User: The target is ribosome-binding factor A from Endomicrobiia: MPLSYKRSVRVSELIQQTISSIVREMKDLDAGLVTVMGANLTDDLLSCKIYYSVLGSEEYKKKVAGILKRSTKQVRHKLALRLNLRCTPTISFVYDDSNERATKVFDMLQRIEEEKDKCIF

The starting binder is a nanobody, numbered sequentially rather than by an antibody scheme: EVQLVESGGGLVQPGGSLTLSCAASGFSGRFFYMAWYRQAPGKKRELVAGVYIDGLTDYMDSVKGRFTISRDNAKNSVYLQMNSLRAEDTAVYYCAADRGLSPDPDYWGQGTLVTVSS

Predicted starting complex, target first:
């Protein structure tokens, strides 16, 4: 029996652990202030979102976002080397804003319901 | 050229034990995933056990507690310790390995026969 869904979950765990180690080694970041919170690999295994949090001012949060964006290719390369992957998923760093995302989802769902009612009547 | 060579198969009585070994050659570096599959006559091939590059393992339900997979990354070798063998474990066992996030292995061995018979 294929275990593809378990493989996706296990690979996400490996990616999270590996990326967390890579980020802690980046000298242009304060390792204690930047935390990798999770990784979400898509079902087709081609892309992965890396969720992170930052302790600090809004200015520092913007600085970290810029550093991570500029470093994405280097981090992906190091990921491929450490896991010895033939095809490494693309990665993107996403700031962990769980409360803001939940609010946006509720607003979007409410707008969809309003448009649906207009179309029905 | 990457080659996987299995050894350790044979005839054993129910309740017995066997250790399967698989050595890889022609590949520099470590495989992302190594595994044992088996195929009994008239049945489809099935994953028995696998081990990731970091040592994380997975097993099919029917072999949990009886089989143990391990790997030696320095030798690119994978082993399957099979204990408490049953007639239903009779099959050709194949070593497999991959380098990627693909549902199917990149490389296969030729197989080794395990027969469990009273």
């Amino acid at each position: 029996m294929p275990l593809s869904y378990k493989r996706s979950v296990r690979v996400s765990e490996l990616i999270q652990q590996t990326i967390s180690s890579i980020v802690r080694e980046m000298k242009d970041l304060d390792a204690g202030l930047v935390t990798v919170m999770g990784a979400n690999l898509t079902d087709d295994l081609l892309s992965c979102k890396i969720y992170y949090s930052v302790l600090g001012s809004e200015e520092y949060k913007k600085k970290v976002a810029g550093i991570l964006k500029r470093s994405t290719k280097q981090v992906r390369h190091k990921l491929a080397l450490r896991l010895n992957l033939r095809c490494t998923p693309t990665i993107s760093f996403v700031y962990d804003d769980s409360n803001e995302r939940a609010t946006k989802v509720f607003d979007m769902l409410q707008r969809i319901e309003e448009e649906k009612d207009k179309c029905i009547f | 050229e990457v080659q996987l060579v299995e050894s350790g198969g044979g005839l054993v009585q129910p309740g017995g034990s066997l250790t399967l070994s698989c050595a890889a050659s022609g590949f520099s570096g470590r495989f992302f995933y190594m595994a044992w599959y088996r195929q009994a006559p008239g049945k489809k091939r099935e994953l028995v056990a696998g081990v990731y590059i970091d040592g994380l393992t997975d097993y099919m339900d029917s072999v949990k507690g009886r089989f143990t997979i391990s790997r030696d990354n320095a030798k690119n070798s994978v082993y399957l310790q099979m204990n408490s063998l049953r007639a239903e474990d009779t099959a050709v066992y194949y070593c497999a390995a991959d380098r990627g996030l693909s549902p199917d292995p990149d490389y296969w061995g030729q197989g080794t026969l395990v027969t469990v018979s009273s």

What is the site like?

Advisor: The target's helices present K6, R7 and R10 alongside hydrophobic V11, L14 and L83. Loops add the N-terminus, L45, N84 through R86, and P89, so the site mixes positive charge with nonpolar surface. All structures and binding changes here come from a computational model, not from measurement.

User: The first design is L56→M in the binder's CDR2. What does the leucine touch, and what happens?

Advisor: Its contacts are unknown, because the starting nanobody cannot be placed reliably on the target. With the swap, the modelled interface improves greatly, and this design becomes the baseline. M56 rests against the target's R10. Its flexible, unbranched chain may fit along the arginine more easily than a branched leucine does.

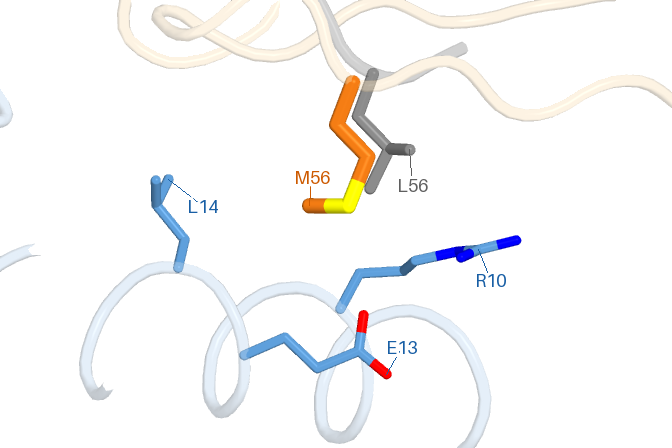
L56→M, with the old side chain in gray, the new one in orange, and target residues R10, E13 and L14 in blue. Throughout, dashed lines are the polar contacts of just the one model drawn; the discussion ignores those that don't recur across predictions.

User: What about L101→R in CDR3?

Advisor: L101 sits among the target's V11, L45, L85 and P89, and its backbone hydrogen bonds to R7. The design ranks far lower than the baseline, with no dependable binding geometry. Burying a charge among those nonpolar side chains is probably too costly.

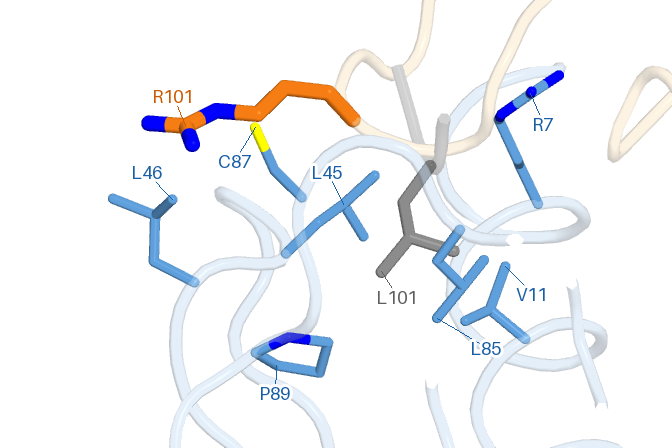
L101→R, shown with target residues including R7, V11, L45, L85 and P89.

User: How does D98→E compare?

Advisor: D98, in CDR3, forms a salt bridge with the target's R7. Computed binding goes down. Glutamate keeps the bridge, and the binder's Y52 gains contact with target L14, but R7 loses its packing with binder Y33 and its hydrogen bond to the L101 backbone. The longer acid may hold R7 where its other partners reach it less well.

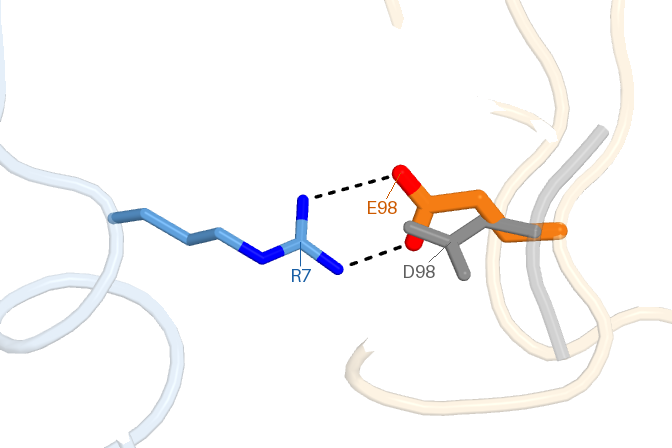
D98→E beside the target's R7.

User: And F32→M in CDR1?

Advisor: F32 lies against a hydrophobic patch made by the target's V11, L14, L83 and L85. The swap is computed to be strongly unfavorable, and the complex is no longer predicted with confidence. Methionine is also nonpolar, so the patch seems to need the ring's breadth and rigidity as well.

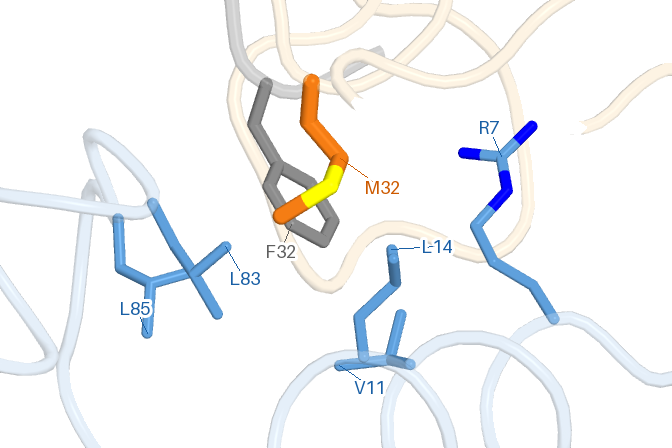
F32→M with target residues R7, V11, L14, L83 and L85.

User: What does G100→T do?

Advisor: G100, in CDR3, hydrogen bonds to the target's R7 through its backbone. Computed binding is essentially unchanged, and the baseline keeps glycine. Threonine preserves that bond and adds contact with target R86, while the binder's L101 loses touch with target L45. The gain and the loss may cancel.

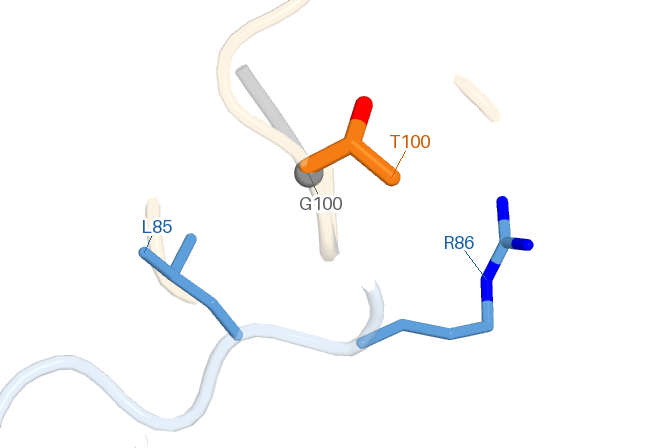
G100→T near the target's L85 and R86.

User: What happens with I53→Y in CDR2?

Advisor: I53 leans on the target's L83. The modelled interface deteriorates sharply, leaving no trustworthy placement to inspect. A plausible reading is that tyrosine is too bulky for the space beside L83.

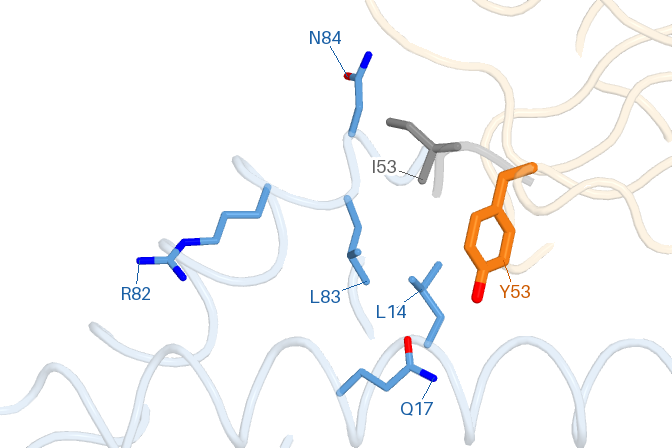
I53→Y with target residues L14, Q17, R82, L83 and N84.

User: How about reversing a CDR3 charge with R99→D?

Advisor: R99 lies against the target's R86, and their backbones share a hydrogen bond. This design ranks lower. Aspartate keeps those interactions and even adds a salt bridge to R86, but target R7 loses its contact with binder Y33 and its bond to the L101 backbone. The disturbance around R7 appears to outweigh the new charge pair.

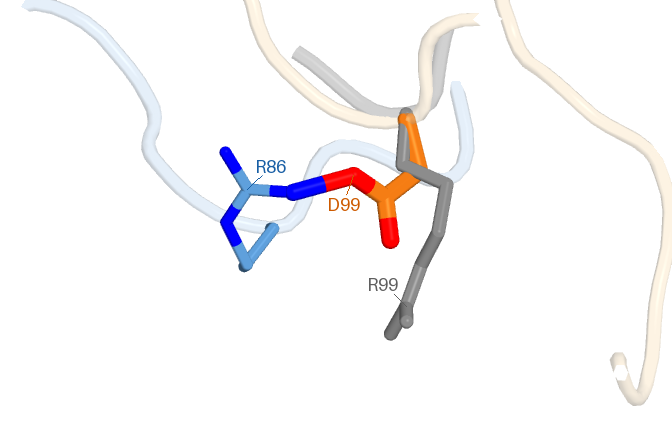
R99→D beside the target's R86.

User: What comes of Y33→I?

Advisor: Y33, in CDR1, presses against the target's R7. Computed binding goes down steeply, and the nanobody's position becomes uncertain. An aromatic ring offers arginine a flat face to lie on, which isoleucine probably cannot replace.

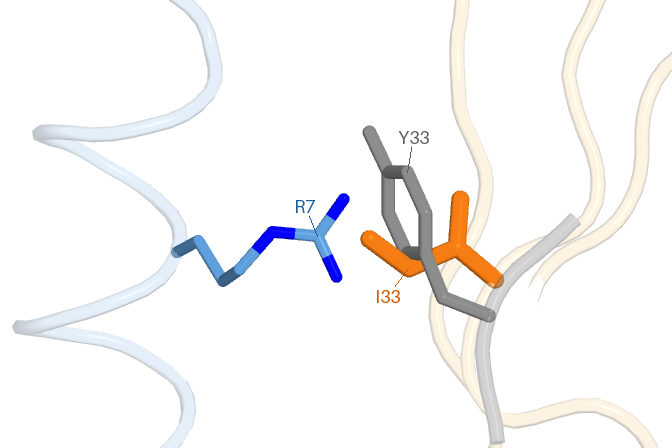
Y33→I with the target's R7.

User: Back at position 99, how does R99→S fare?

Advisor: The baseline arginine has its packing and backbone bond with the target's R86. The swap is computed to be unfavorable. Serine retains the backbone bond and adds a hydrogen bond to the backbone of target N84, but no longer packs against R86. As with aspartate, binder Y33 loses its contact with target R7 and L101 loses its bond there, suggesting that a short side chain lets CDR3 shift.

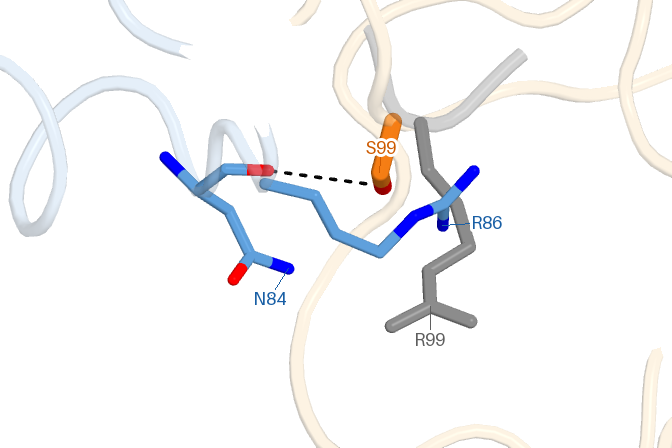
R99→S near target residues N84 and R86.

User: What about F32→Y?

Advisor: This adds a hydroxyl to the ring that covers the target's V11, L14, L83 and L85. The design ranks far below the baseline, and no reliable complex emerges. The patch likely has neither the room nor a polar partner for that hydroxyl.

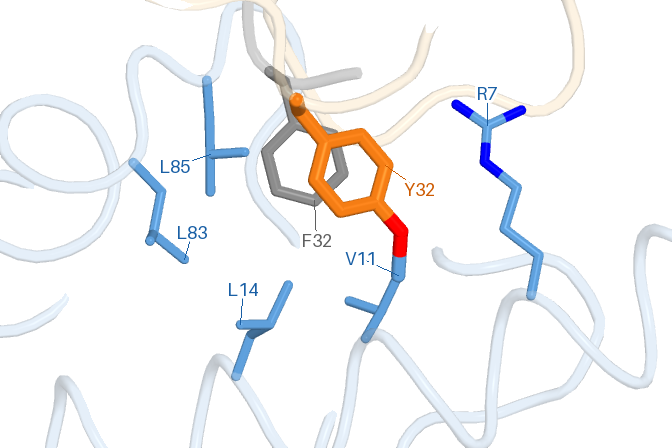
F32→Y with the target's R7, V11, L14, L83 and L85.

User: And D54→I in CDR2?

Advisor: D54 touches the target's L14. With isoleucine, the modelled interface deteriorates. The L14 contact persists, binder Y52 joins it, and the backbone of binder T57 gains a hydrogen bond to target R10. However, the bond from the binder's L101 backbone to target R7 disappears, which may matter more than those gains.

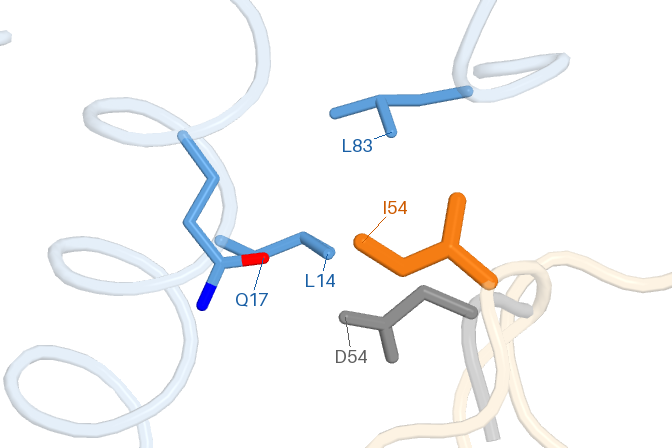
D54→I alongside target residues L14, Q17 and L83.

User: What does M56→D give?

Advisor: It replaces the methionine carried forward earlier, which lies along the target's R10. The result is computed to be highly unfavorable, without a credible binding arrangement. An acid might seem a natural partner for arginine, but this position appears to need long, flexible, nonpolar packing. The target's nearby E13 could also repel aspartate.

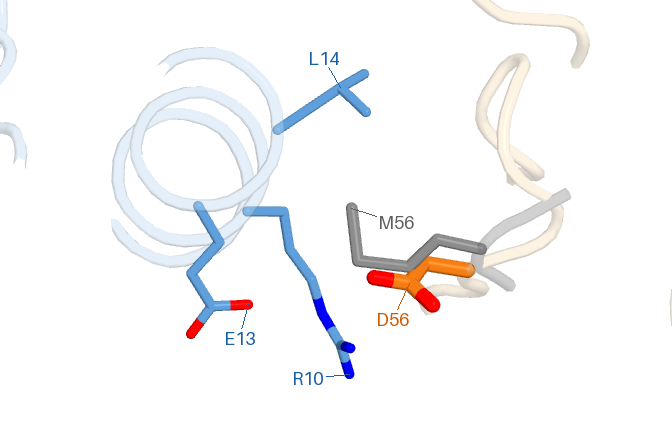
M56→D with the target's R10, E13 and L14.

User: How does P103→Q turn out?

Advisor: P103, in CDR3, rests on L3 near the target's N-terminus. Computed binding goes down. Glutamine only grazes target R7, and binder R99 stops packing against target R86, although binder Y52 picks up target L14. Proline probably supplies both a nonpolar contact and useful stiffness in the loop.

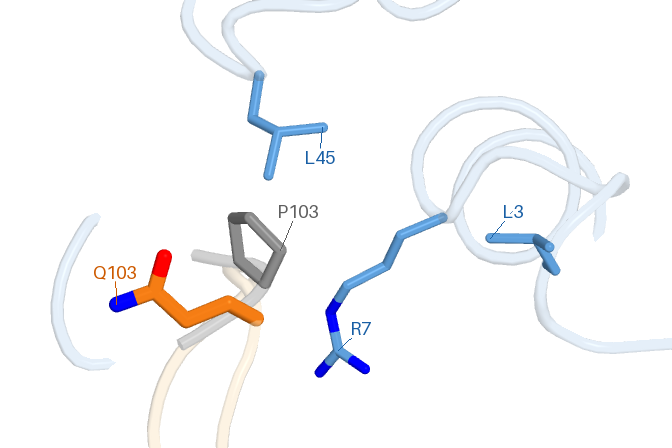
P103→Q among target residues L3, R7 and L45.

User: What about R99→Q?

Advisor: Again the swap removes an arginine that packs and pairs backbones with the target's R86. The design ranks about level with the baseline, so R99 stays. Glutamine keeps the backbone bond and reaches the backbone of target N84, while binder Y52 meets target L14. Unlike aspartate and serine, it leaves the contacts around target R7 intact. Length therefore seems to count for more than positive charge here.

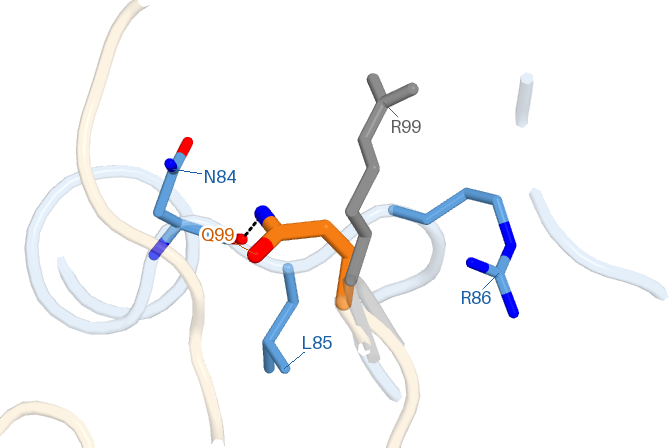
R99→Q with the target's N84, L85 and R86.

User: What is the effect of R30→P in CDR1?

Advisor: R30 uses its backbone to hydrogen bond with the target's N84. The modelled interface improves, and P30 joins M56 in the baseline. Proline makes the same bond, so the contacts do not explain the gain. It may steady the loop, or it may help to shed a positive charge near a basic target surface.

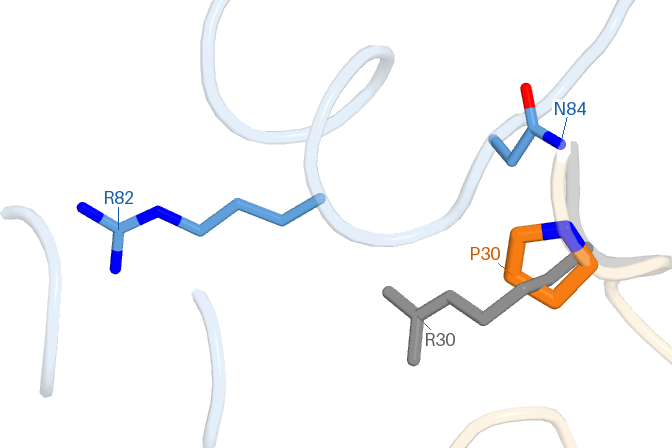
R30→P near target residues R82 and N84.

User: On that baseline, how does F32→L do?

Advisor: F32 still spans the target's V11, L14, L83 and L85. The leucine design ranks lower. Of that patch, L32 reaches only L85. Binder F27 gains contact with target N84, and binder K64 is no longer close to the like-charged target K6, but these changes apparently cannot make up for the ring's lost coverage.

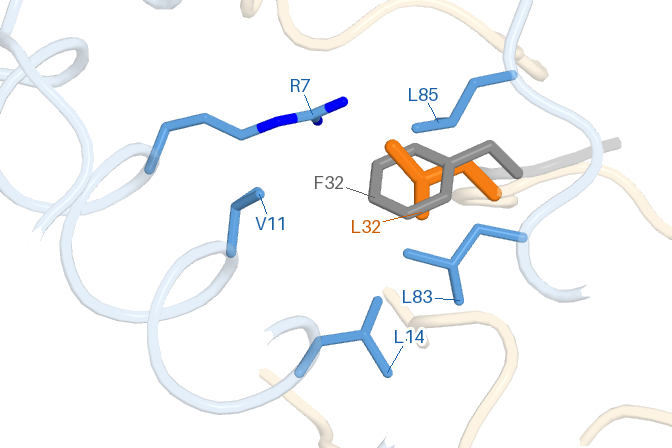
F32→L with target residues R7, V11, L14, L83 and L85.

User: And G29→H?

Advisor: G29, in CDR1, just brushes the target's N84. The swap is computed to be unfavorable. Histidine makes equally faint contact, so the interface offers no clear explanation. Glycine may allow a loop shape that histidine adopts less easily.

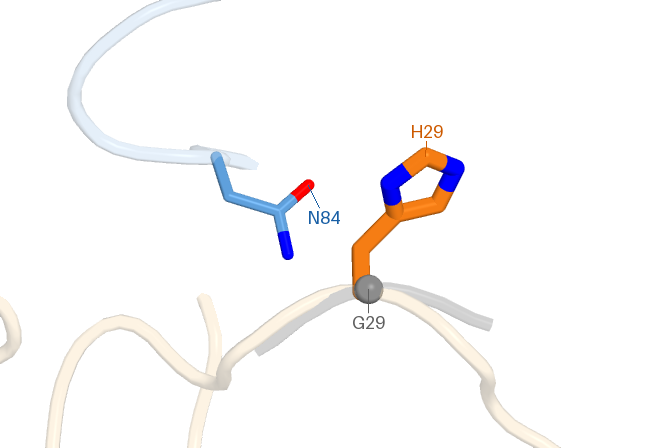
G29→H beside the target's N84.

User: What happens with S102→G in CDR3?

Advisor: The S102 backbone hydrogen bonds to the target's R7. Computed binding goes up, and G102 is carried into the baseline. The R7 bond remains while contacts shift elsewhere: binder M56 reaches target L14, binder P103 meets target M1, and the backbone of binder Y59 bonds to target K6. In exchange, the binder's F32 and L47 lose contact with the target's V11 and L3, respectively. Glycine's flexibility may let the whole nanobody settle a little differently.

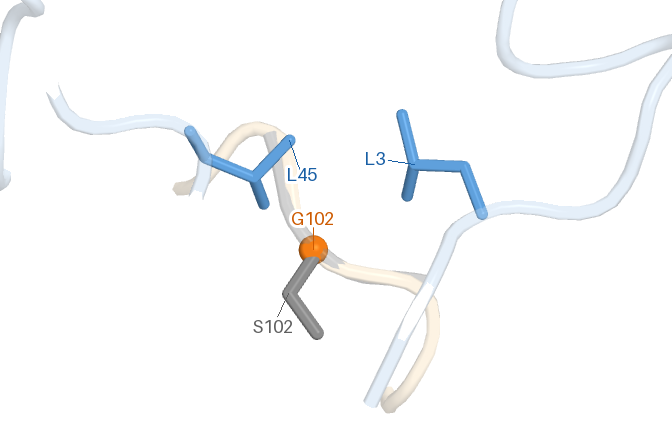
S102→G with target residues L3 and L45.

User: How does D58→Y in CDR2 compare?

Advisor: D58 lies against the target's K6 and R10 and forms a salt bridge with R10. The modelled interface deteriorates. Tyrosine finds no lasting contact with the target. Binder Y59 loses its bond to K6, and binder P103 leaves target M1 and L3, though F32 regains target V11. The small acid probably anchors this edge of the interface to the basic helix.

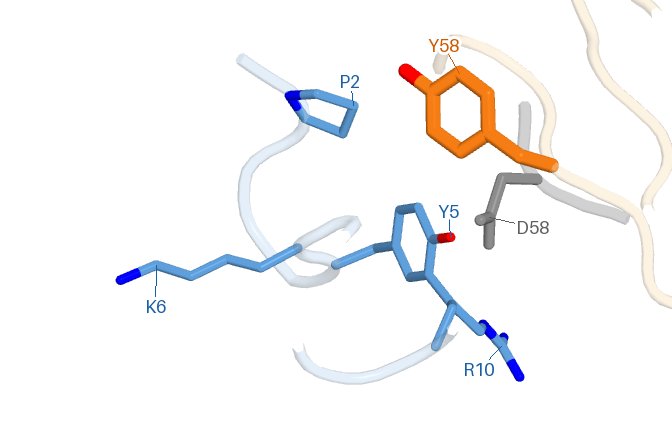
D58→Y with the target's P2, Y5, K6 and R10.

User: Which design is best overall?

Advisor: The one combining L56→M, R30→P and S102→G ranks far higher than the start and has a confidently predicted interface. Its sequence is: EVQLVESGGGLVQPGGSLTLSCAASGFSGPFFYMAWYRQAPGKKRELVAGVYIDGMTDYMDSVKGRFTISRDNAKNSVYLQMNSLRAEDTAVYYCAADRGLGPDPDYWGQGTLVTVSS

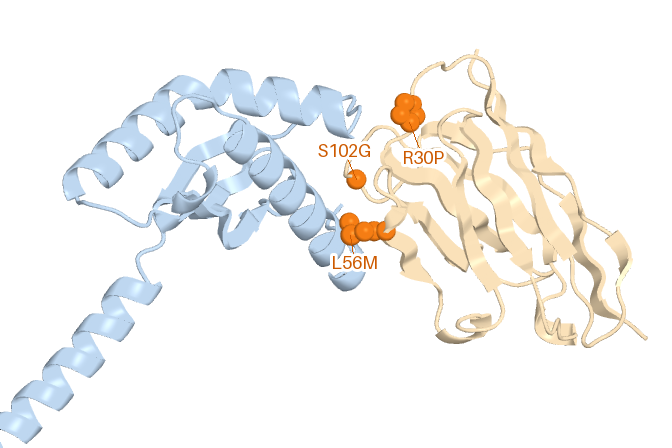
The whole final complex, with the target in pale blue, the binder in pale orange, and side chains that differ from the start as orange spheres.

User: What does this target want from a binder?

Advisor: The predictions favor closely fitted nonpolar side chains on its hydrophobic surface. The binder's F32 covers target L14, L83 and L85, binder I53 meets L83, and binder L101 sits among target V11, L41, L85 and P89. Methionine is preferred at binder position 56, along target R10 and L14, and proline at 103, against the target's N-terminus.

Around that core, they favor well-placed partners for the target's arginines. The binder's D98, D58 and D106 pair with R7, R10 and R86, respectively, although no swap tests D106. Target R7 also bonds to the binder's backbone at positions 100 to 102, and the designs seen to lose the L101 bond rank lower even when they gain other contacts. In supporting binder positions, the predictions prefer tyrosine at 33, proline at 30, glycine at 29 and 102, and a long polar side chain, arginine or glutamine, at 99.

They disfavor arginine at 101, aspartate at 56, tyrosine at 53 or 58, isoleucine at 54, and short side chains at 99. Even conservative swaps such as F32→Y and D98→E reduce computed binding, so at those positions the exact shape appears to matter as much as the chemical class.